Designing a minibinder against ribosomal protein eL30

The target was the archaeal large ribosomal subunit protein eL30.

Target sequence: MDIDKAVSTAVKTGKVSFGSNSAVQNAQTGRAKLIILAANCPKEIRDDVEHYSKLSKLPVVTYKGSSLDLAAACGKPFSVSALSIREPGDSEILRITETDEPDESNGGNE

Starting binder sequence: SRRRARRLLARLRRQVQAFVRAAAKAAPYDPRLARRKYRDRMRKYRELRRAVNARPLDMRRVKRVTQQLELLTEDAMGEFLEVLAAQ

Backbone model:
């Protein structure tokens, strides 16, 4: 999955919220389907989002780039430290939370 | 360094056009929000300018104030977009 394209599509065709304040609120209420944090998201914000999201069972993932890189993916002229996906629209972004069983061919584990 | 600090200030100054545009679009629907966010950003921008011009230069302070300004800006822009989407 091209994560940058998936983020761009969610912004264009879905419903998203930008900013750490909305991300913390969405984590508290469970009103998003996914929260994406930039790699340089301040620790206080990351800790709050992760804490509340665990309680509300809301998936949280870390984007490998900075808030400036995530802003570019969103097509926004401001930094994006936190992004809430409320509706993915045409995007496959929610598949980032899927865990597939590894295809362990040949089966030889102890 | 003072060159890096000036580059940060210049970048954040260029963001002001997008911010002002978004605030103006939101203002008819939530004028108190638009005014408050504009005031808060201008206050923080002035704090950054003071830090960049300080003698001696404290790059830890410059970086901290830059991060604060960026967070304020992204939260305000997100709120402006929410106001517009509710229309």
């Amino acid at each position: 999955m091209d994560i940058d394209k998936a983020v761009s599509t969610a912004v264009k065709t879905g419903k998203v919220s930008f900013g750490s304040n909305s991300a913390v609120q969405n984590a508290q209420t469970g009103r998003a389907k996914l929260i994406i944090l930039a790699a340089n998201c301040p620790k206080e914000i990351r800790d709050d989002v992760e804490h509340y999201s665990k309680l509300s069972k809301l998936p949280v993932v870390t984007y490998k780039g900075s808030s400036l890189d995530l802003a570019a993916a969103c097509g926004k002229p401001f930094s994006v430290s936190a992004l809430s996906i409320r509706e993915p629209g045409d995007s496959e972004i929610l598949r980032i939370t899927e865990t597939d069983e590894p295809d362990e061919s040949n089966g030889g584990n102890e | 360094s003072r060159r890096r600090a000036r580059r940060l200030l210049a970048r954040l100054r260029r963001q002001v056009q997008a911010f002002v545009r978004a605030a103006a679009k939101a203002a008819p629907y939530d004028p108190r929000l638009a005014r408050r966010k504009y005031r808060d950003r201008m206050r923080k921008y002035r704090e950054l300018r003071r830090a960049v011009n300080a003698r001696p230069l404290d790059m830890r302070r410059v970086k901290r104030v830059t991060q604060q300004l960026e967070l304020l800006t992204e939260d305000a822009m997100g709120e402006f977009l929410e106001v517009l989407a509710a229309q």

Every structure here, and every verdict on whether a change strengthened, weakened or maintained binding, was computed rather than measured.

The first design changed binder Ala18 to Lys in helix 1 and Gln67 to Trp in helix 3. Predicted affinity fell, so the starting sequence remained the reference, the best design so far and the basis for the next. Lys18 only grazed target Pro77, against which alanine had packed, while Trp67 kept the contact with target Pro42 and added Asn40.

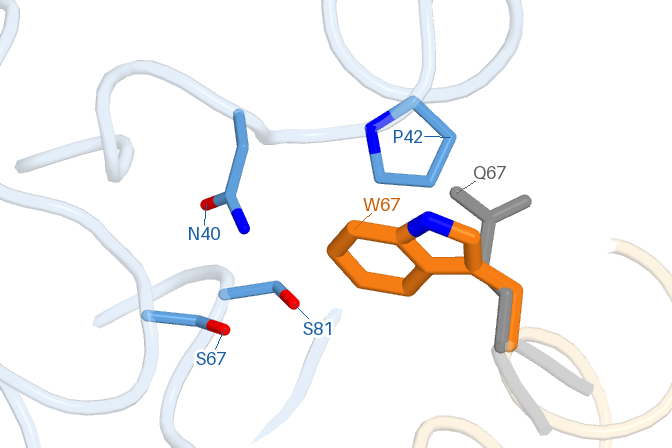
Gln67 to Trp near target Asn40 and Pro42, with the old side chain gray, the new one orange and target residues blue. Only one of the repeated predictions is pictured each time, with dashes for its possible hydrogen bonds; the text counts only contacts that most of the models share.

Val65 to Leu and Asp75 to Asn, both in helix 3, were together predicted to be beneficial and entered the reference. Position 65 had no lasting target contact either way. Asn75 kept aspartate's hydrogen bonds to the backbone of target Ser20 and Asn21, lost the bond to the Asn21 side chain, and added packing against Gly19. A neutral amide may be easier to bury here than a charge.

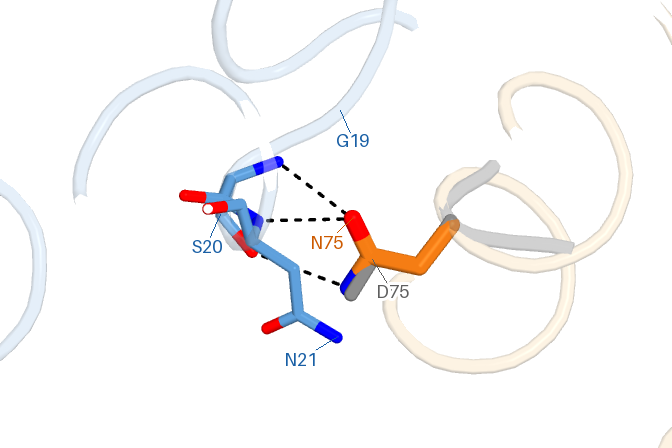
Asp75 to Asn beside target Gly19, Ser20 and Asn21.

With Ala27 to Lys in helix 1 and Asn75 to Asp, predicted affinity fell sharply. Neither residue at 27 engaged the target, and Asp75 regained its hydrogen bond to the target's Asn21 side chain, so the contacts did not readily explain the fall.

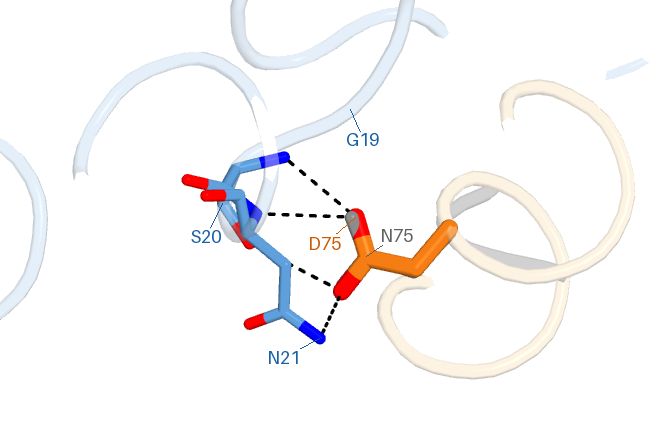
Asn75 to Asp beside target Gly19, Ser20 and Asn21.

Changing Glu74 to Met and Glu82 to Gln in helix 3 was predicted to be highly damaging. Glu74 had hydrogen-bonded to target Ser81 and the backbone of Ser81 and Ala82, while Glu82 had bonded to target Ser17 and formed a salt bridge with Arg86. The binder now sat differently, with Met74 against target Gln28, Leu55 and Ser56, and its Gln82 without a steady partner.

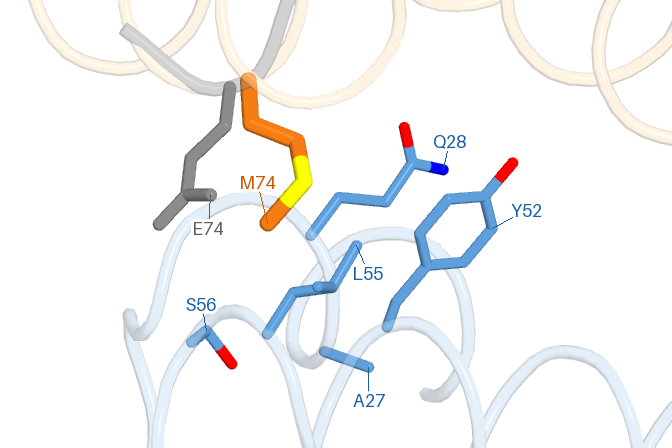
Glu74 to Met, with the old binder overlaid on the new placement, near target Gln28, Leu55 and Ser56.

The design carrying Phe19 to Met in helix 1 and Asn75 to Asp was expected to be a much weaker binder. Position 19 stayed out of the interface. Asp75 lost the packing against target Gly19, and binder Glu74 that against target Phe78, modest differences for so large an effect.

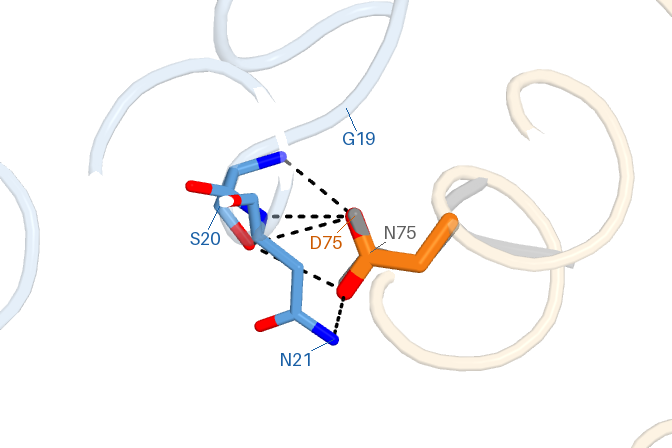
Asn75 to Asp with target Gly19, Ser20 and Asn21.

Next came Gln15 to Phe in helix 1 and Thr73 to Ile in helix 3. Predicted affinity rose, and both were carried into the reference. Where glutamine had only brushed target Pro77, Phe15 packed against target Leu68, Pro77, Phe78 and Ser79. Ile73 gained a light touch on target Phe78, and binder Arg11 now met target Leu68. Covering this largely nonpolar patch with an aromatic ring plausibly helped, though neither change was tested alone.

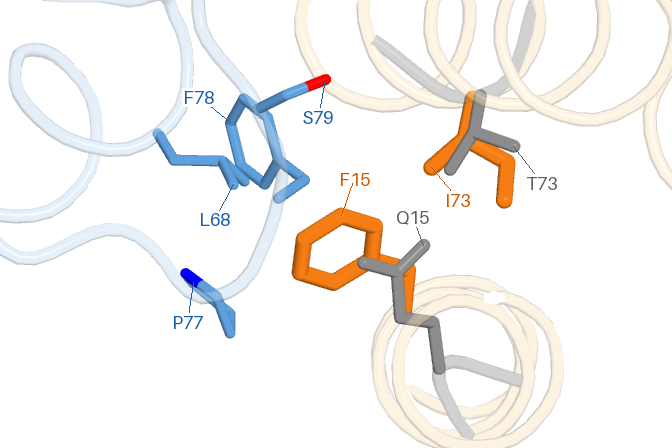
Gln15 to Phe and Thr73 to Ile with target Leu68, Pro77, Phe78 and Ser79.

Leu71 to Lys and Leu81 to Lys, in helix 3, were predicted to be severely deleterious. Leu71 had rested on target Pro42 and Ile45, and Leu81 on target Phe18 and Phe78. The binder could no longer be placed reliably, perhaps because charges suited these hydrophobic surfaces poorly.

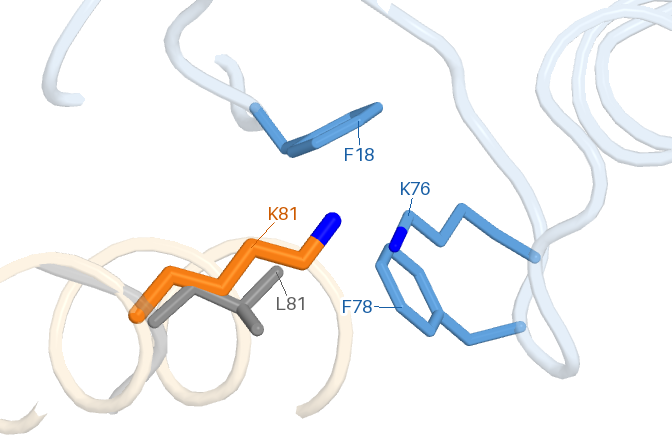
Leu81 to Lys, overlaid on the reference complex near target Phe18, Lys76 and Phe78.

Met77 to Trp and Leu81 to Tyr, also in helix 3, gave a design expected to bind far more weakly. Trp77 kept methionine's contact with target Phe78 and added Pro77. Tyr81 stayed on target Phe18 but exchanged Phe78 for Lys76. Bulky rings one helical turn apart may have fitted around target Phe78 less well than the aliphatic side chains they replaced.

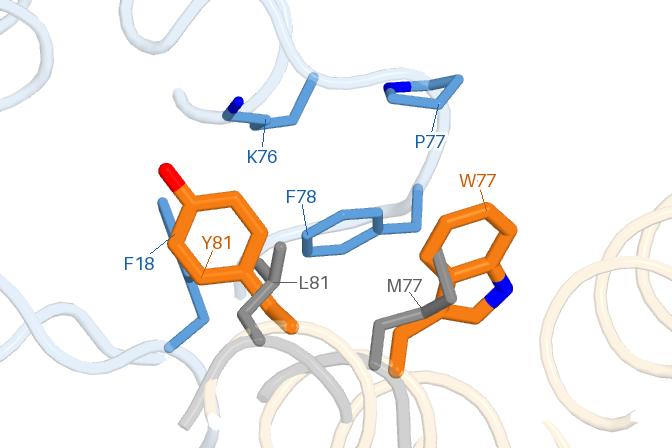
Leu81 to Tyr and Met77 to Trp with target Phe18, Lys76, Pro77 and Phe78.

With Phe15 to Lys and Glu70 to Lys, predicted affinity dropped steeply. No dependable binding arrangement emerged. Glu70, in helix 3, had merely skimmed target Ser79, so removing the ring from the target's Leu68 and Pro77 patch seemed the likelier cause.

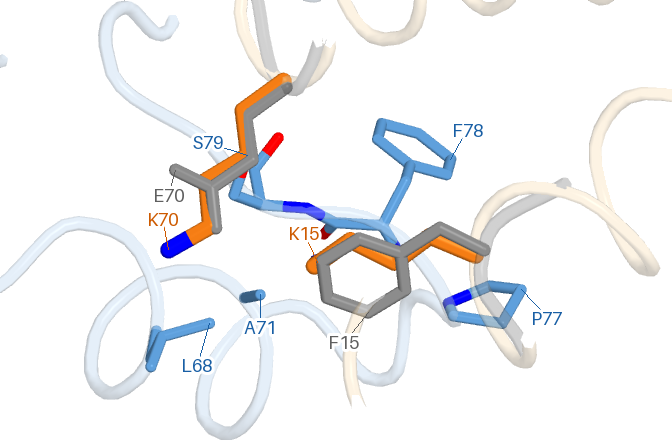
Phe15 to Lys and Glu70 to Lys, overlaid on the reference complex near target Leu68, Pro77, Phe78 and Ser79.

Arg11 to Met in helix 1, paired with Glu74 to Met, was predicted to be strongly damaging. The binder's position became uncertain, leaving no new contacts to interpret. Arg11 had leaned on target Leu68, which methionine could in principle also do. At 74, however, methionine could not replace the carboxylate's hydrogen bonds to target Ser81 and Ala82, probably the greater loss.

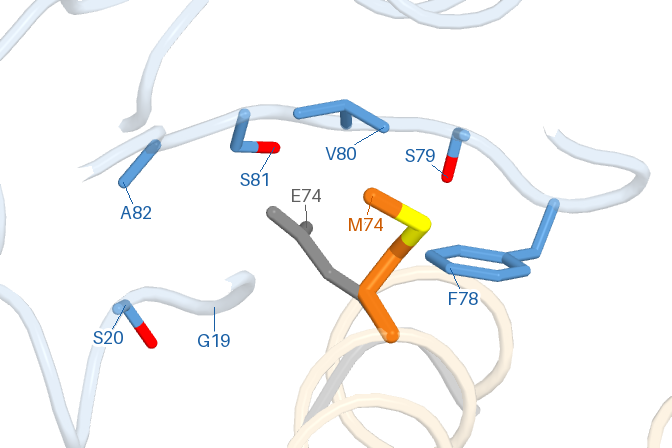
Glu74 to Met, overlaid on the reference complex near target Ser79, Val80, Ser81 and Ala82.

The next design combined Glu70 to Leu with Asn75 to Asp, and predicted affinity fell a long way. Leu70 remained at the fringe of target Ser79. Asp75 still lay against target Asn21 but made none of asparagine's hydrogen bonds, and binder Arg11 left target Leu68. Aspartate had now fared badly with different companion changes, suggesting a preference for the amide, although the contacts gave no consistent reason.

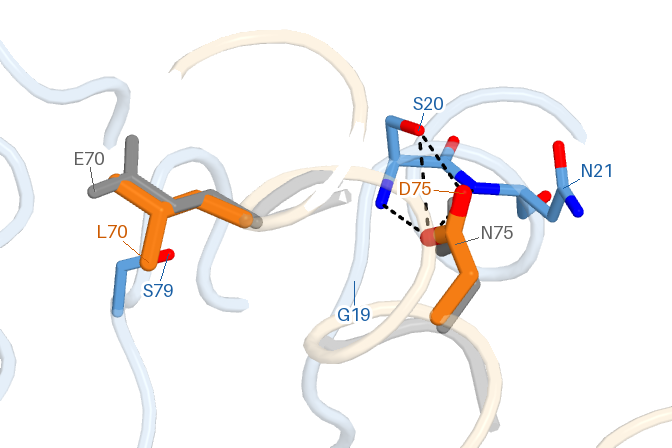
Asn75 to Asp and Glu70 to Leu with target Gly19, Ser20, Asn21 and Ser79.

Leu71 to Gln and Glu74 to Leu were together predicted to be highly deleterious. The complex could not be modelled with confidence. The pair presumably mismatched both sites, offering a polar amide to target Pro42 and Ile45 and a hydrocarbon to the hydrogen-bonding groups around target Ser81.

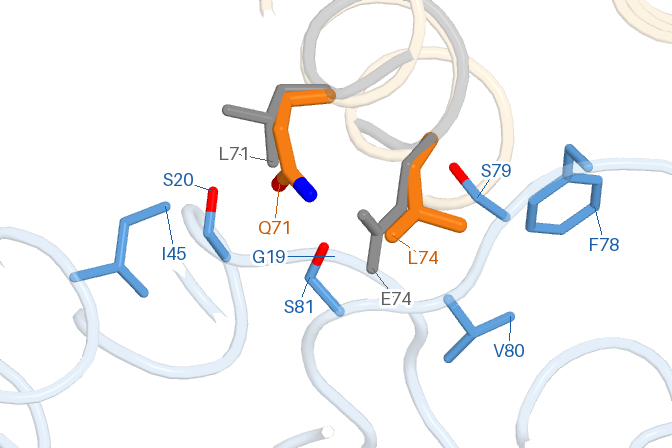
Glu74 to Leu and Leu71 to Gln, overlaid on the reference complex near target Ile45, Ser79, Val80 and Ser81.

After Ile73 to Leu and Glu74 to Gln, the binder was expected to be much weaker. It shifted on the target, and Gln74 hydrogen-bonded to target Ser56 instead of Ser81 and Ala82. Leu73 had no stable contact, binder Phe15 lost target Leu68 and Pro77, and binder Ala18 also lost Pro77. Because glutamine closely matches glutamate in shape, the result hinted that the charge at 74 mattered.

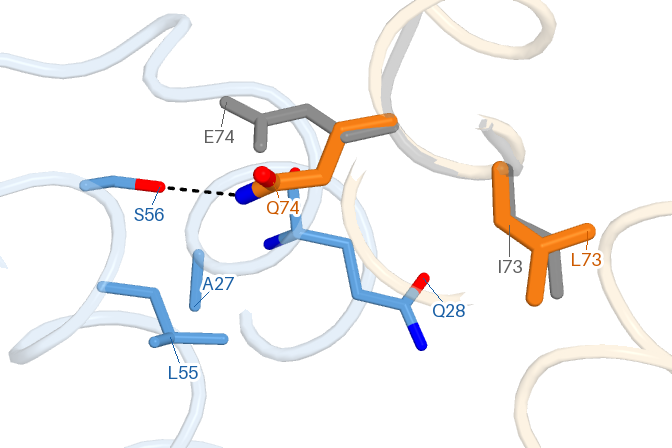
Glu74 to Gln and Ile73 to Leu, with the old binder overlaid on the new placement, near target Gln28, Leu55 and Ser56.

Leu71 to Ile and Gly78 to Asn, in helix 3, were predicted to be roughly neutral and were not carried forward. Ile71 preserved the packing against target Pro42 and Ile45. Where glycine had hardly reached target Phe18, Asn78 met Ser17 and Phe18 and hydrogen-bonded to the latter's backbone. Binder Glu82, however, lost its bonds to target Ser17 and Arg86, so gains and losses may have cancelled.

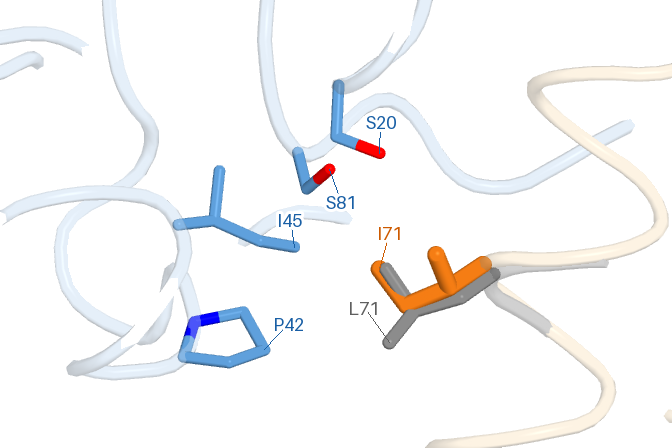
Leu71 to Ile beside target Pro42 and Ile45.

Changing Arg11 to Leu and Met77 to Tyr lowered predicted affinity. Leu11 retained the contact with target Leu68, and Tyr77 reached target Pro77 as well as Phe78. The contacts offered no clear cause, but as with tryptophan earlier, a ring at 77 touched more of the target without yielding a better design.

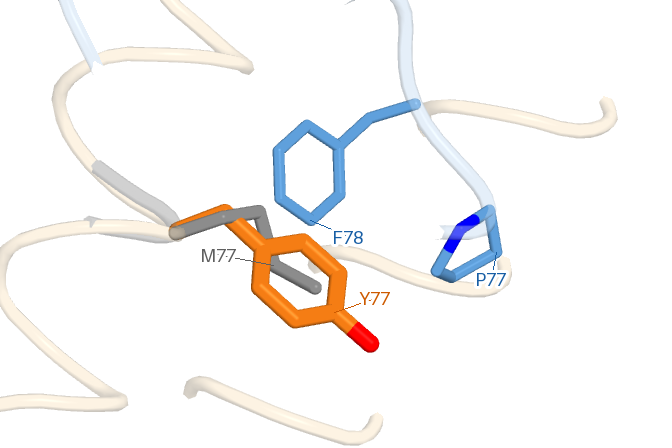
Met77 to Tyr beside target Pro77 and Phe78.

Ala18 to Gly with Leu81 to Glu was predicted to be deleterious. Gly18 lacked the methyl group that had rested on target Pro77, and glycine also tends to destabilize helices. Glu81 kept target Phe18 and formed a salt bridge with Lys76 but lost Phe78. The new charge pair apparently did not make up for the missing nonpolar packing.

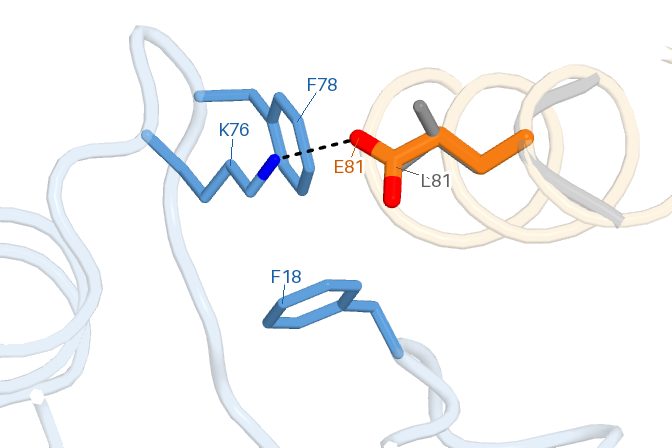
Leu81 to Glu with target Phe18, Lys76 and Phe78.

The best design overall was the sixth, carrying Gln15 to Phe, Val65 to Leu, Thr73 to Ile and Asp75 to Asn. It was expected to be a far stronger binder than the starting sequence, and its interface was modelled with confidence.

Final binder sequence: SRRRARRLLARLRRFVQAFVRAAAKAAPYDPRLARRKYRDRMRKYRELRRAVNARPLDMRRVKRLTQQLELLIENAMGEFLEVLAAQ

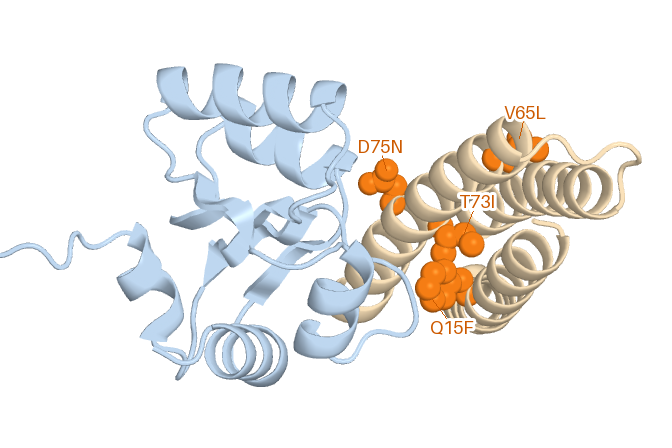
The final complex, with the target pale blue, the binder pale orange and side chains that differ from the start as orange spheres.

The predictions favored a polar center on binder helix 3, flanked by nonpolar packing. At the center, Glu74 bonded to target Ser81 and Ala82, and Asn75 to target Ser20 and Asn21. Around them, the preferred side chains were an aromatic Phe15 over target Leu68, Pro77 and Phe78, a small Ala18 against target Pro77, leucine or isoleucine at 71 on target Pro42 and Ile45, and the aliphatic Met77 and Leu81 around target Phe78. Binder Glu82 paired with target Arg86, though one design lost that salt bridge at no net predicted cost. The predictions disfavored designs that replaced Glu74, restored aspartate at 75, put charges at 15, 18, 71 or 81, or put aromatic rings at 77 or 81. Since every design changed two residues at once, each of these preferences remained an inference.